# Residue changes in a minibinder against a DinB-like domain-containing protein from Cytophagales

The target surface covered by the binder is built mainly from helices. Its centre is a leucine-rich stretch running from L76 to F88, edged by the positive charges of K79 and K90. To one side lies the target's N-terminal region, with P5, Q6, K9, R10 and N13. To the other lie the loop residues L93, K94 and A95, with L145 nearby and R163 close to K90. The surface is therefore greasy in the middle and polar or positively charged around the rim.

The binder is a 71-residue minibinder with three helices and a long loop between the first two. Every structure here is modelled, and every change in binding is a computed forecast, not a laboratory result.

Target sequence: MSSKPQLLKRWNNLKALHHTYKEMLQDESKEFLFFQPNEDKWSAAQVINHLTKVDKNTYDFITQFDFNRKKEKMGLRNKLNSLMLNYFLKSSLKAKVPVESIYPEEKPDIESMISFYDDFTSKFEKFIEQFPEDKLDFFIFKHPLAGKLNILQTVEFLTNHSRHHSIQINKLKRKFNQLQNGRST

Starting binder sequence: SEEEAAEVEAEYLYDRLQQLMAESEDPDPLGSIDVNDPDSEEGRIMKRLIYLYFRYVYDPKNGPLYYFLNN

Predicted complex (target, then binder):
Amino acid sequence: MSSKPQLLKRWNNLKALHHTYKEMLQDESKEFLFFQPNEDKWSAAQVINHLTKVDKNTYDFITQFDFNRKKEKMGLRNKLNSLMLNYFLKSSLKAKVPVESIYPEEKPDIESMISFYDDFTSKFEKFIEQFPEDKLDFFIFKHPLAGKLNILQTVEFLTNHSRHHSIQINKLKRKFNQLQNGRST
Amino acid sequence: SEEEAAEVEAEYLYDRLQQLMAESEDPDPLGSIDVNDPDSEEGRIMKRLIYLYFRYVYDPKNGPLYYFLNN
């Protein structure tokens, strides 16, 4: 059974990732942030821009959701689809982005993304802290692949999606460092 | 039916897994599940849920794994 402490625990995991990405935007060189190994691969800035768009679109959906118009408890199929999505998001398997609105800009603005994390994390935290306990097991977000999710599953998805892309950024960093160091060999 | 029995089992196992993950001190309890460890309750549950999911629930045209397995 879903609980408010469980939701807060999952939110703290996502909040830590927001801080990690904000620090990366502040501390890494622009040369690394915009590095692309080839034109078919996203740069780290593009990966983070994609993450910010997913976070914003999800937040906009859940904050506009009206439980007075629709109150639907989670079904087993949606629960299992969500579980499998999150389990396989922890692997190195790749998925194509299914919705154009979450495609990154070619040259995302670094300061805009930093400002996004500063503003968004506090707004989302307030929404989570004020989220009614009697709504925890009910539909609030429609995921394009997993279908209907409750709030706990939505936060878990955002966390796991963000961690999935951290693997991608780490690979970019290793490739970048190799090219900076290996040119003399 | 066999499908109805599978749904009852899957719901029980899902709820048990959620309870175990909620009680865990691990910041990423789902990612720490080792489906190949027979001594892990979470591992046994997840392994069984994967089987039940692919046998009775998965729609190869519309499930989340379609995007991972066909790309």

The starting design is the first parent. Each round changes the current parent, which is replaced only when a variant is predicted to improve on it.

## Round 1: L65→A/F68→I

This round changes two residues of the binder's helix 3, trimming L65 to alanine and swapping the aromatic F68 for isoleucine. The pair is predicted to bind about as tightly as the parent, which is kept. In the parent, L65 rests on the target's F88, while F68 reaches L85, L89, L93, K94 and A95. In the variant neither position holds a lasting contact, and N71 also loses its touch on K96. The contacts do not explain why so much lost packing costs so little.

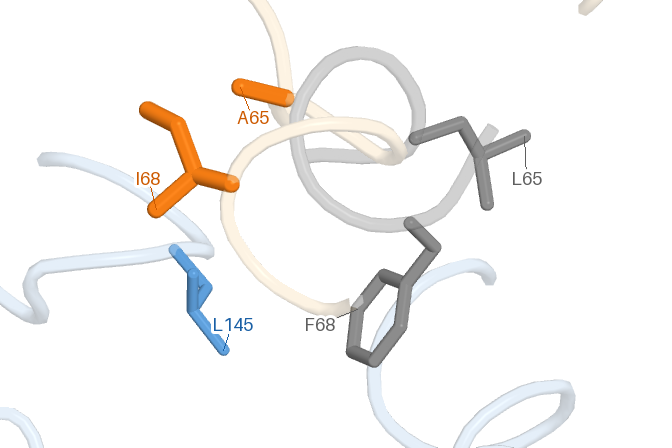
Close-up of L65→A/F68→I near target residue L145, with the old side chains in gray, the new ones in orange and the target in blue. Throughout, dashed lines are the polar contacts of just the one model drawn; the text counts only contacts that most of the models share.

## Round 2: D28→N/Y53→R

Here D28, in the binder's long loop, becomes asparagine, and Y53, in helix 2, becomes arginine. The variant is expected to be a weaker binder, so the parent stays. D28 forms salt bridges with the target's K90 and R163; N28 is neutral and keeps no stable contact. Y53 lies against L80, N81 and M84 and hydrogen-bonds to N81, whereas R53 hydrogen-bonds to the backbone of L145 and A146. The binder also sits differently on the target. Losing a negative charge opposite two positive ones probably hurts, but the two changes cannot be separated.

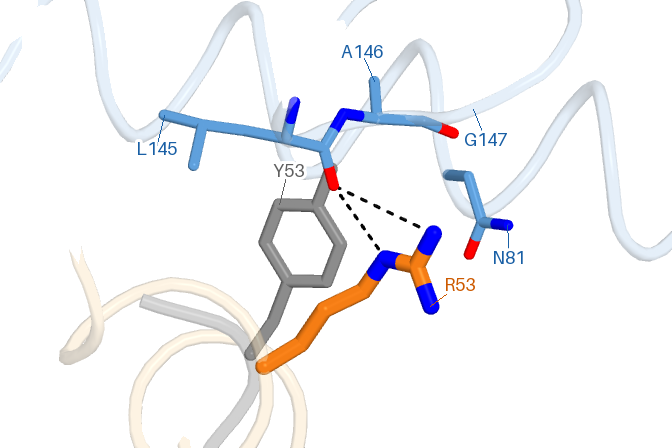
Close-up of Y53→R, with the old binder laid onto the new pose, showing target residues N81, L145, A146 and G147.

## Round 3: L30→A

A single change shortens L30, in the binder's long loop, to alanine. The parent remains in place, as the variant is predicted to bind more weakly. L30 nestles against the target's N86, Y87 and K90. A30 keeps only a backbone hydrogen bond to K90, although V35 now leans on Y87. The likely reason is size: alanine is too small to replace the greasy surface that leucine offers here.

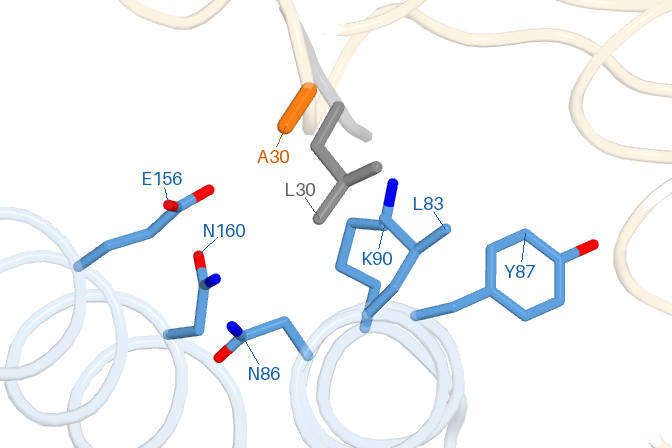
Close-up of L30→A, showing target residues L83, N86, Y87, K90, E156 and N160.

## Round 4: L17→D/Y53→F

L17, in helix 1, becomes aspartate, while Y53, in helix 2, loses its hydroxyl by becoming phenylalanine. The result is expected to be a much weaker binder, and the parent is retained. In the parent, L17 sits against the target's L83, and Y53 combines packing on L80, N81 and M84 with a hydrogen bond to N81. The variant has no reliably modelled placement, so its new contacts cannot be read. A charged aspartate facing a leucine is a plausible cause, but the second change leaves the blame unassigned.

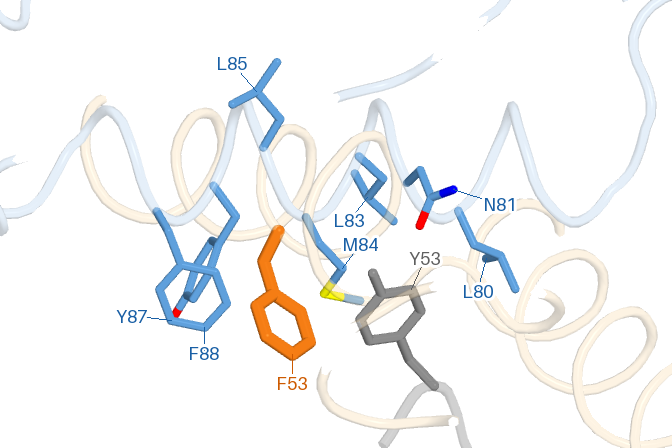
Close-up of Y53→F, with the variant laid onto the parent's pose, showing target residues L80, N81, L83, M84, L85, Y87 and F88.

## Round 5: L49→N/Y53→F

Y53→F returns, now paired with L49→N one helical turn earlier in helix 2. Again the prediction is for far weaker binding, and the parent is unchanged. L49 makes only light contact with the target's L80, L83 and M84, while Y53 plays the role described above. The model does not settle on a dependable pose for this variant either. Polar asparagine probably suits this leucine-lined spot poorly, yet Y53→F may contribute just as much.

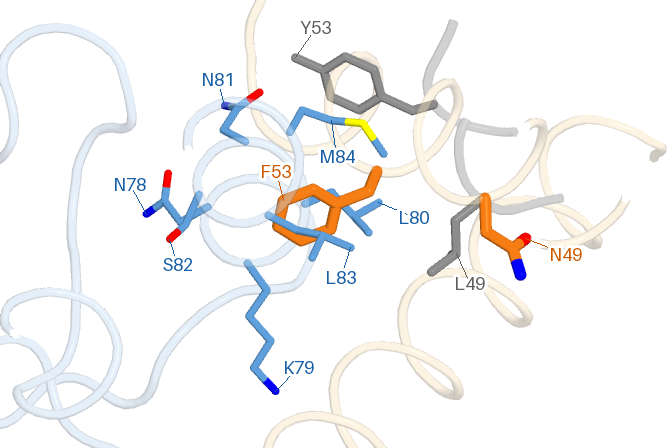
Close-up of L49→N/Y53→F, with the variant laid onto the parent's pose, showing target residues N78, K79, L80, N81, S82, L83 and M84.

## Round 6: L49→M

The same helix 2 position now takes methionine, by itself. The variant is predicted to bind more weakly than the parent, which carries on. M49 presses more firmly on the target's L80 and L83 than L49 does. Elsewhere, A10 gains contact with L76, F68 meets F88, and E11 trades its contact with L76 for a salt bridge to K79. The one other listed loss is the backbone hydrogen bond from S24 to K9. On balance the contacts do not account for the outcome.

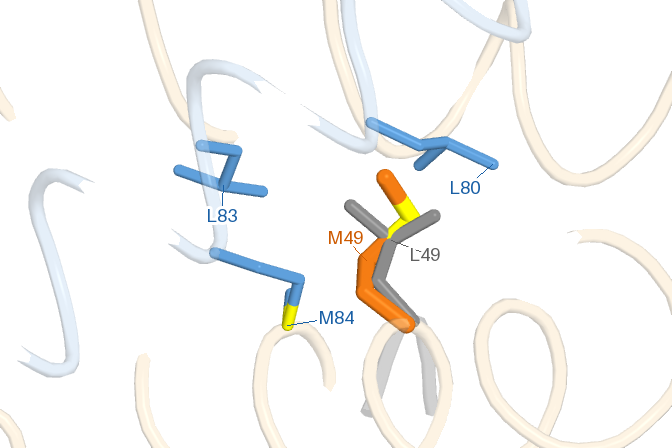
Close-up of L49→M, showing target residues L80, L83 and M84.

## Round 7: Y14→L

Y14, in helix 1, is replaced by leucine. This variant is expected to be a far weaker binder, and the parent holds its place. Y14 lies against the target's K79 and L83, bridging a charged residue and a greasy one. What L14 does is unknown, because the modelled pose is not trustworthy. Leucine is greasy too, so the loss probably reflects the missing aromatic ring or hydroxyl rather than a lack of greasiness.

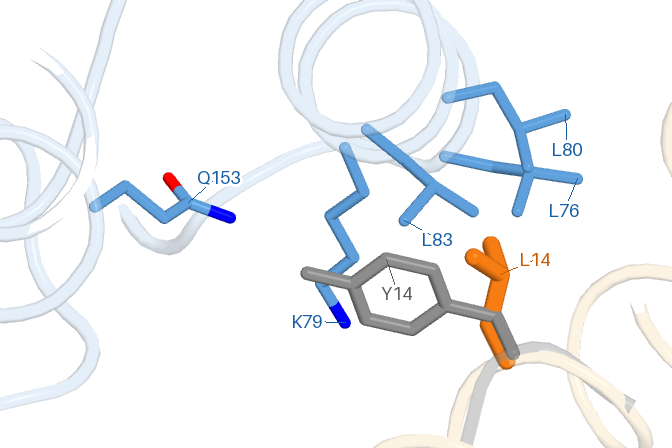
Close-up of Y14→L, with the variant laid onto the parent's pose, showing target residues L76, K79, L80, L83 and Q153.

## Round 8: G31→S/F68→Y

G31, in the long loop, becomes serine, and F68, in helix 3, gains a hydroxyl as tyrosine. Together they are predicted to weaken binding, so the parent is not replaced. G31 only brushes the target's K90, whereas F68 fills a patch formed by L85, L89, L93, K94 and A95. No dependable pose shows where S31 and Y68 end up. Tyrosine's added polarity may fit that mostly greasy patch less well, but the serine could equally be responsible.

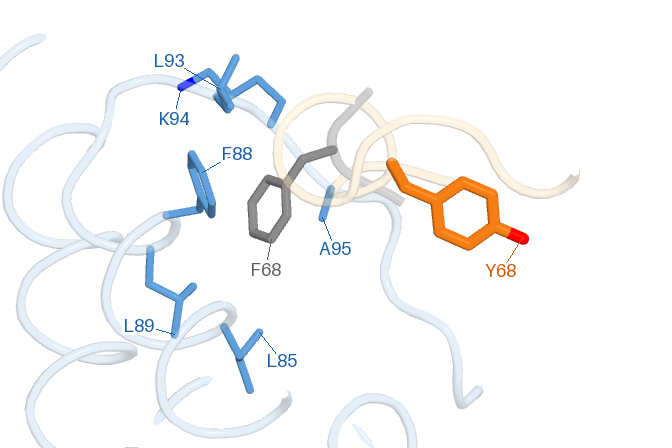
Close-up of F68→Y, with the variant laid onto the parent's pose, showing target residues L85, F88, L89, L93, K94 and A95.

## Round 9: E11→Y

In helix 1, the acidic E11 gives way to tyrosine. The variant is expected to be a weaker binder, and the parent stands. E11 touches the target's L76 and lies in the neighbourhood of K79. The variant's placement is too uncertain to show what Y11 contacts. A likely reason for the loss is that tyrosine removes a negative charge close to a lysine.

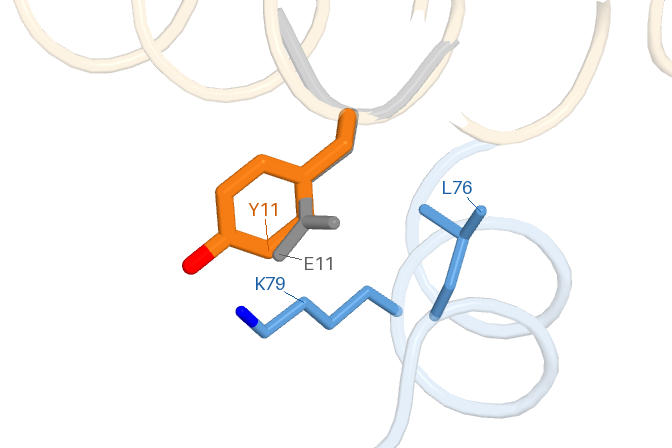
Close-up of E11→Y, with the variant laid onto the parent's pose, showing target residues L76 and K79.

## Round 10: A22→S/V35→Y

A22, at the end of helix 1, becomes serine, and V35, in the long loop, becomes tyrosine. The pair is predicted to bind much more tightly, and this variant becomes the new parent. A22 sits against the target's Q6; S22 instead makes a backbone hydrogen bond to K9. V35 has only a glancing contact with Y87, while Y35 lies firmly against it. Some packing by L30, M46 and P64 is lost. The larger aromatic side chain probably suits Y87, though this round alone cannot divide the gain between the two changes.

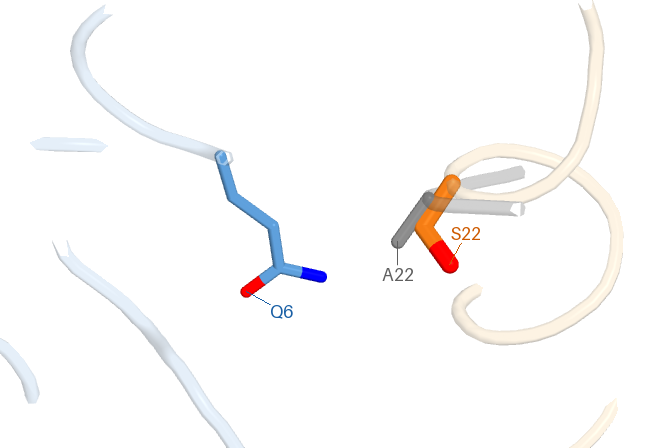
Close-up of A22→S, showing target residue Q6.

## Round 11: P27→T/L69→W

Against the new parent, P27 in the long loop becomes threonine and L69 in helix 3 becomes tryptophan. Predicted binding is essentially unchanged, and the parent is kept. P27 offers backbone hydrogen bonds to the target's N13 and R163, and T27 preserves both. Position 69 has no lasting contact before or after, even with the much larger tryptophan. N71 gains contact with K96. The even result fits an interface that is largely undisturbed at both sites.

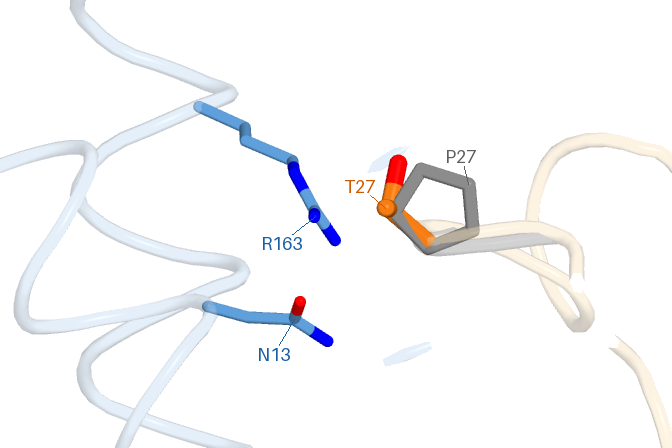
Close-up of P27→T, showing target residues N13 and R163.

## Round 12: F54→I/Y67→L

Two aromatic residues become aliphatic: F54 in helix 2 and Y67 in helix 3. The variant is predicted to bind about as well as its parent, which stays. F54 rests on the target's F88, a contact that I54 does not maintain. Y67 covers L145, which L67 only grazes. P27 also loses its backbone hydrogen bond to N13. These contacts therefore appear to contribute little, although opposing effects could be cancelling out.

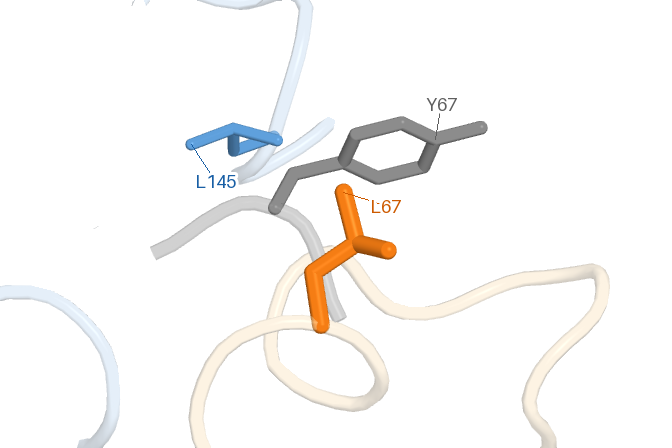
Close-up of Y67→L, showing target residue L145.

## Round 13: E11→Y/Y35→Q

E11→Y is tried again, this time alongside Y35→Q in the long loop. The double variant is expected to be a far weaker binder, and the parent remains. In this parent, E11 both touches the target's L76 and forms a salt bridge with K79; Y11 keeps the first contact but not the second. Y35 leans on Y87, which Q35 scarcely meets, even though L30 and I33 gain contacts there. Loss of charge at 11 and of an aromatic ring at 35 may both matter, in proportions this round cannot show.

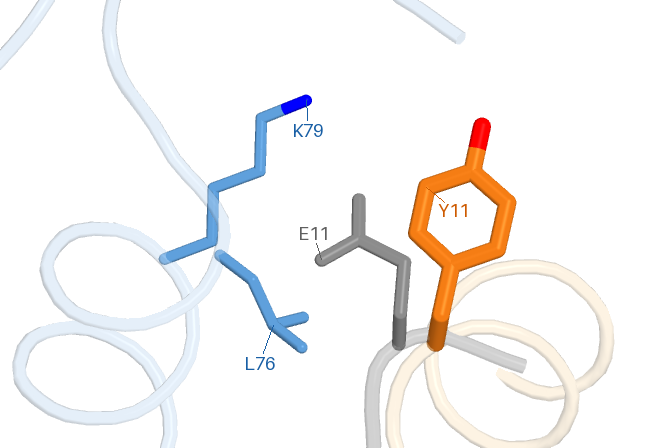
Close-up of E11→Y, showing target residues L76 and K79.

## Round 14: S22→F

At the end of helix 1, S22 becomes phenylalanine, the only change. It is predicted to bind more tightly, and the variant becomes the parent. S22 contributes a backbone hydrogen bond to the target's K9. F22 keeps that bond and adds packing against P5, Q6 and K9. P64 gains contact with L85, while F54 loses F88 and F68 loses L85. The gain probably comes from the larger greasy surface that phenylalanine lays over this edge of the target.

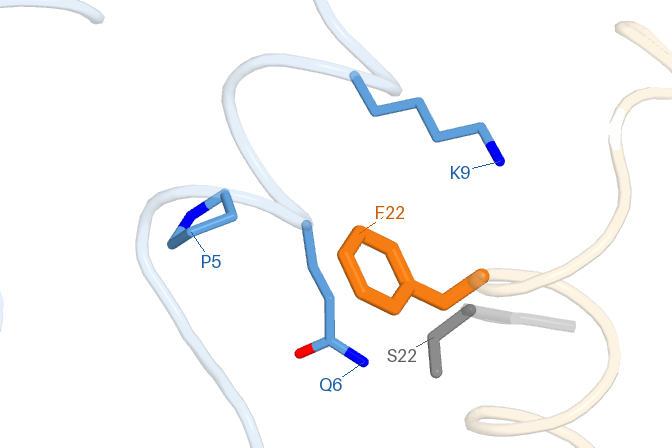
Close-up of S22→F, showing target residues P5, Q6 and K9.

## Round 15: Y35→Q

Y35→Q now stands alone, on the improved parent. The variant is predicted to bind more weakly, so the parent is retained. Y35 rests against the target's Y87; Q35 replaces that packing with a backbone hydrogen bond to the same residue. E11 loses its salt bridge with K79 but regains L76, and L30 reaches L83. Glutamine lacks an aromatic ring, which probably explains at least part of the loss.

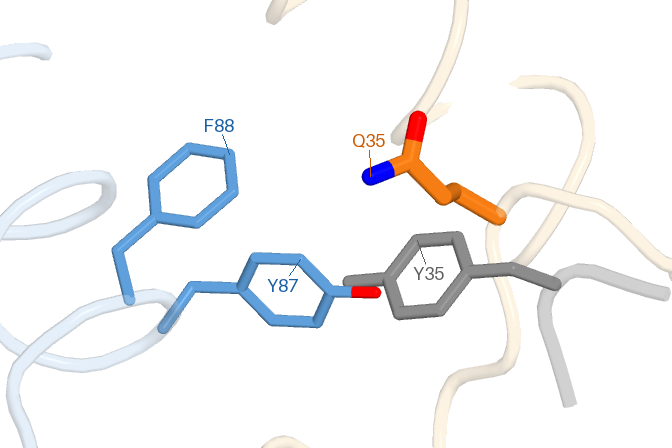
Close-up of Y35→Q, with the old binder laid onto the new pose, showing target residues Y87 and F88.

## The final design

The best design overall is the variant from round 14. It differs from the starting binder by A22→F and V35→Y, and is predicted to bind much more tightly.

Final binder sequence: SEEEAAEVEAEYLYDRLQQLMFESEDPDPLGSIDYNDPDSEEGRIMKRLIYLYFRYVYDPKNGPLYYFLNN

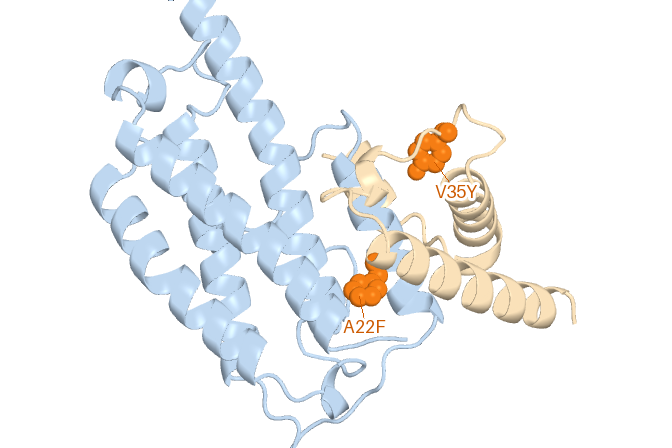
The whole final complex, with the target in pale blue, the binder in pale orange and the side chains that differ from the start as orange spheres.

## What this target wants from a binder

The predictions favor a binder that covers the target's leucine-rich helix with well-fitted greasy and aromatic side chains and meets its positive rim with acids. Tyrosine at 14 has the clearest support in the centre, since leucine alone there is costly. Leucine is favored at 30 over alanine, and at 49 over methionine. L17 and Y53 also face this surface, but their replacements were only tested in pairs, so their separate worth is unsettled.

At the edges, position 22 favors a large aromatic side chain beside P5, Q6 and K9: phenylalanine outperforms serine in a direct comparison. Position 35 favors tyrosine against Y87, with glutamine predicted to be worse. Glutamate at 11 is preferred to tyrosine near K79, and D28 probably helps in the same way near K90 and R163, though its only test came with a second change.

Some positions look more forgiving. The paired changes at 65 and 68, 27 and 69, and 54 and 67 leave predicted binding about level, but F68→Y together with G31→S does not. What the predictions advise against is removing the aromatic ring at 14 or 35, shrinking L30, or giving up the acid at 11. They also caution that extra contacts alone are no guarantee, as L49→M shows.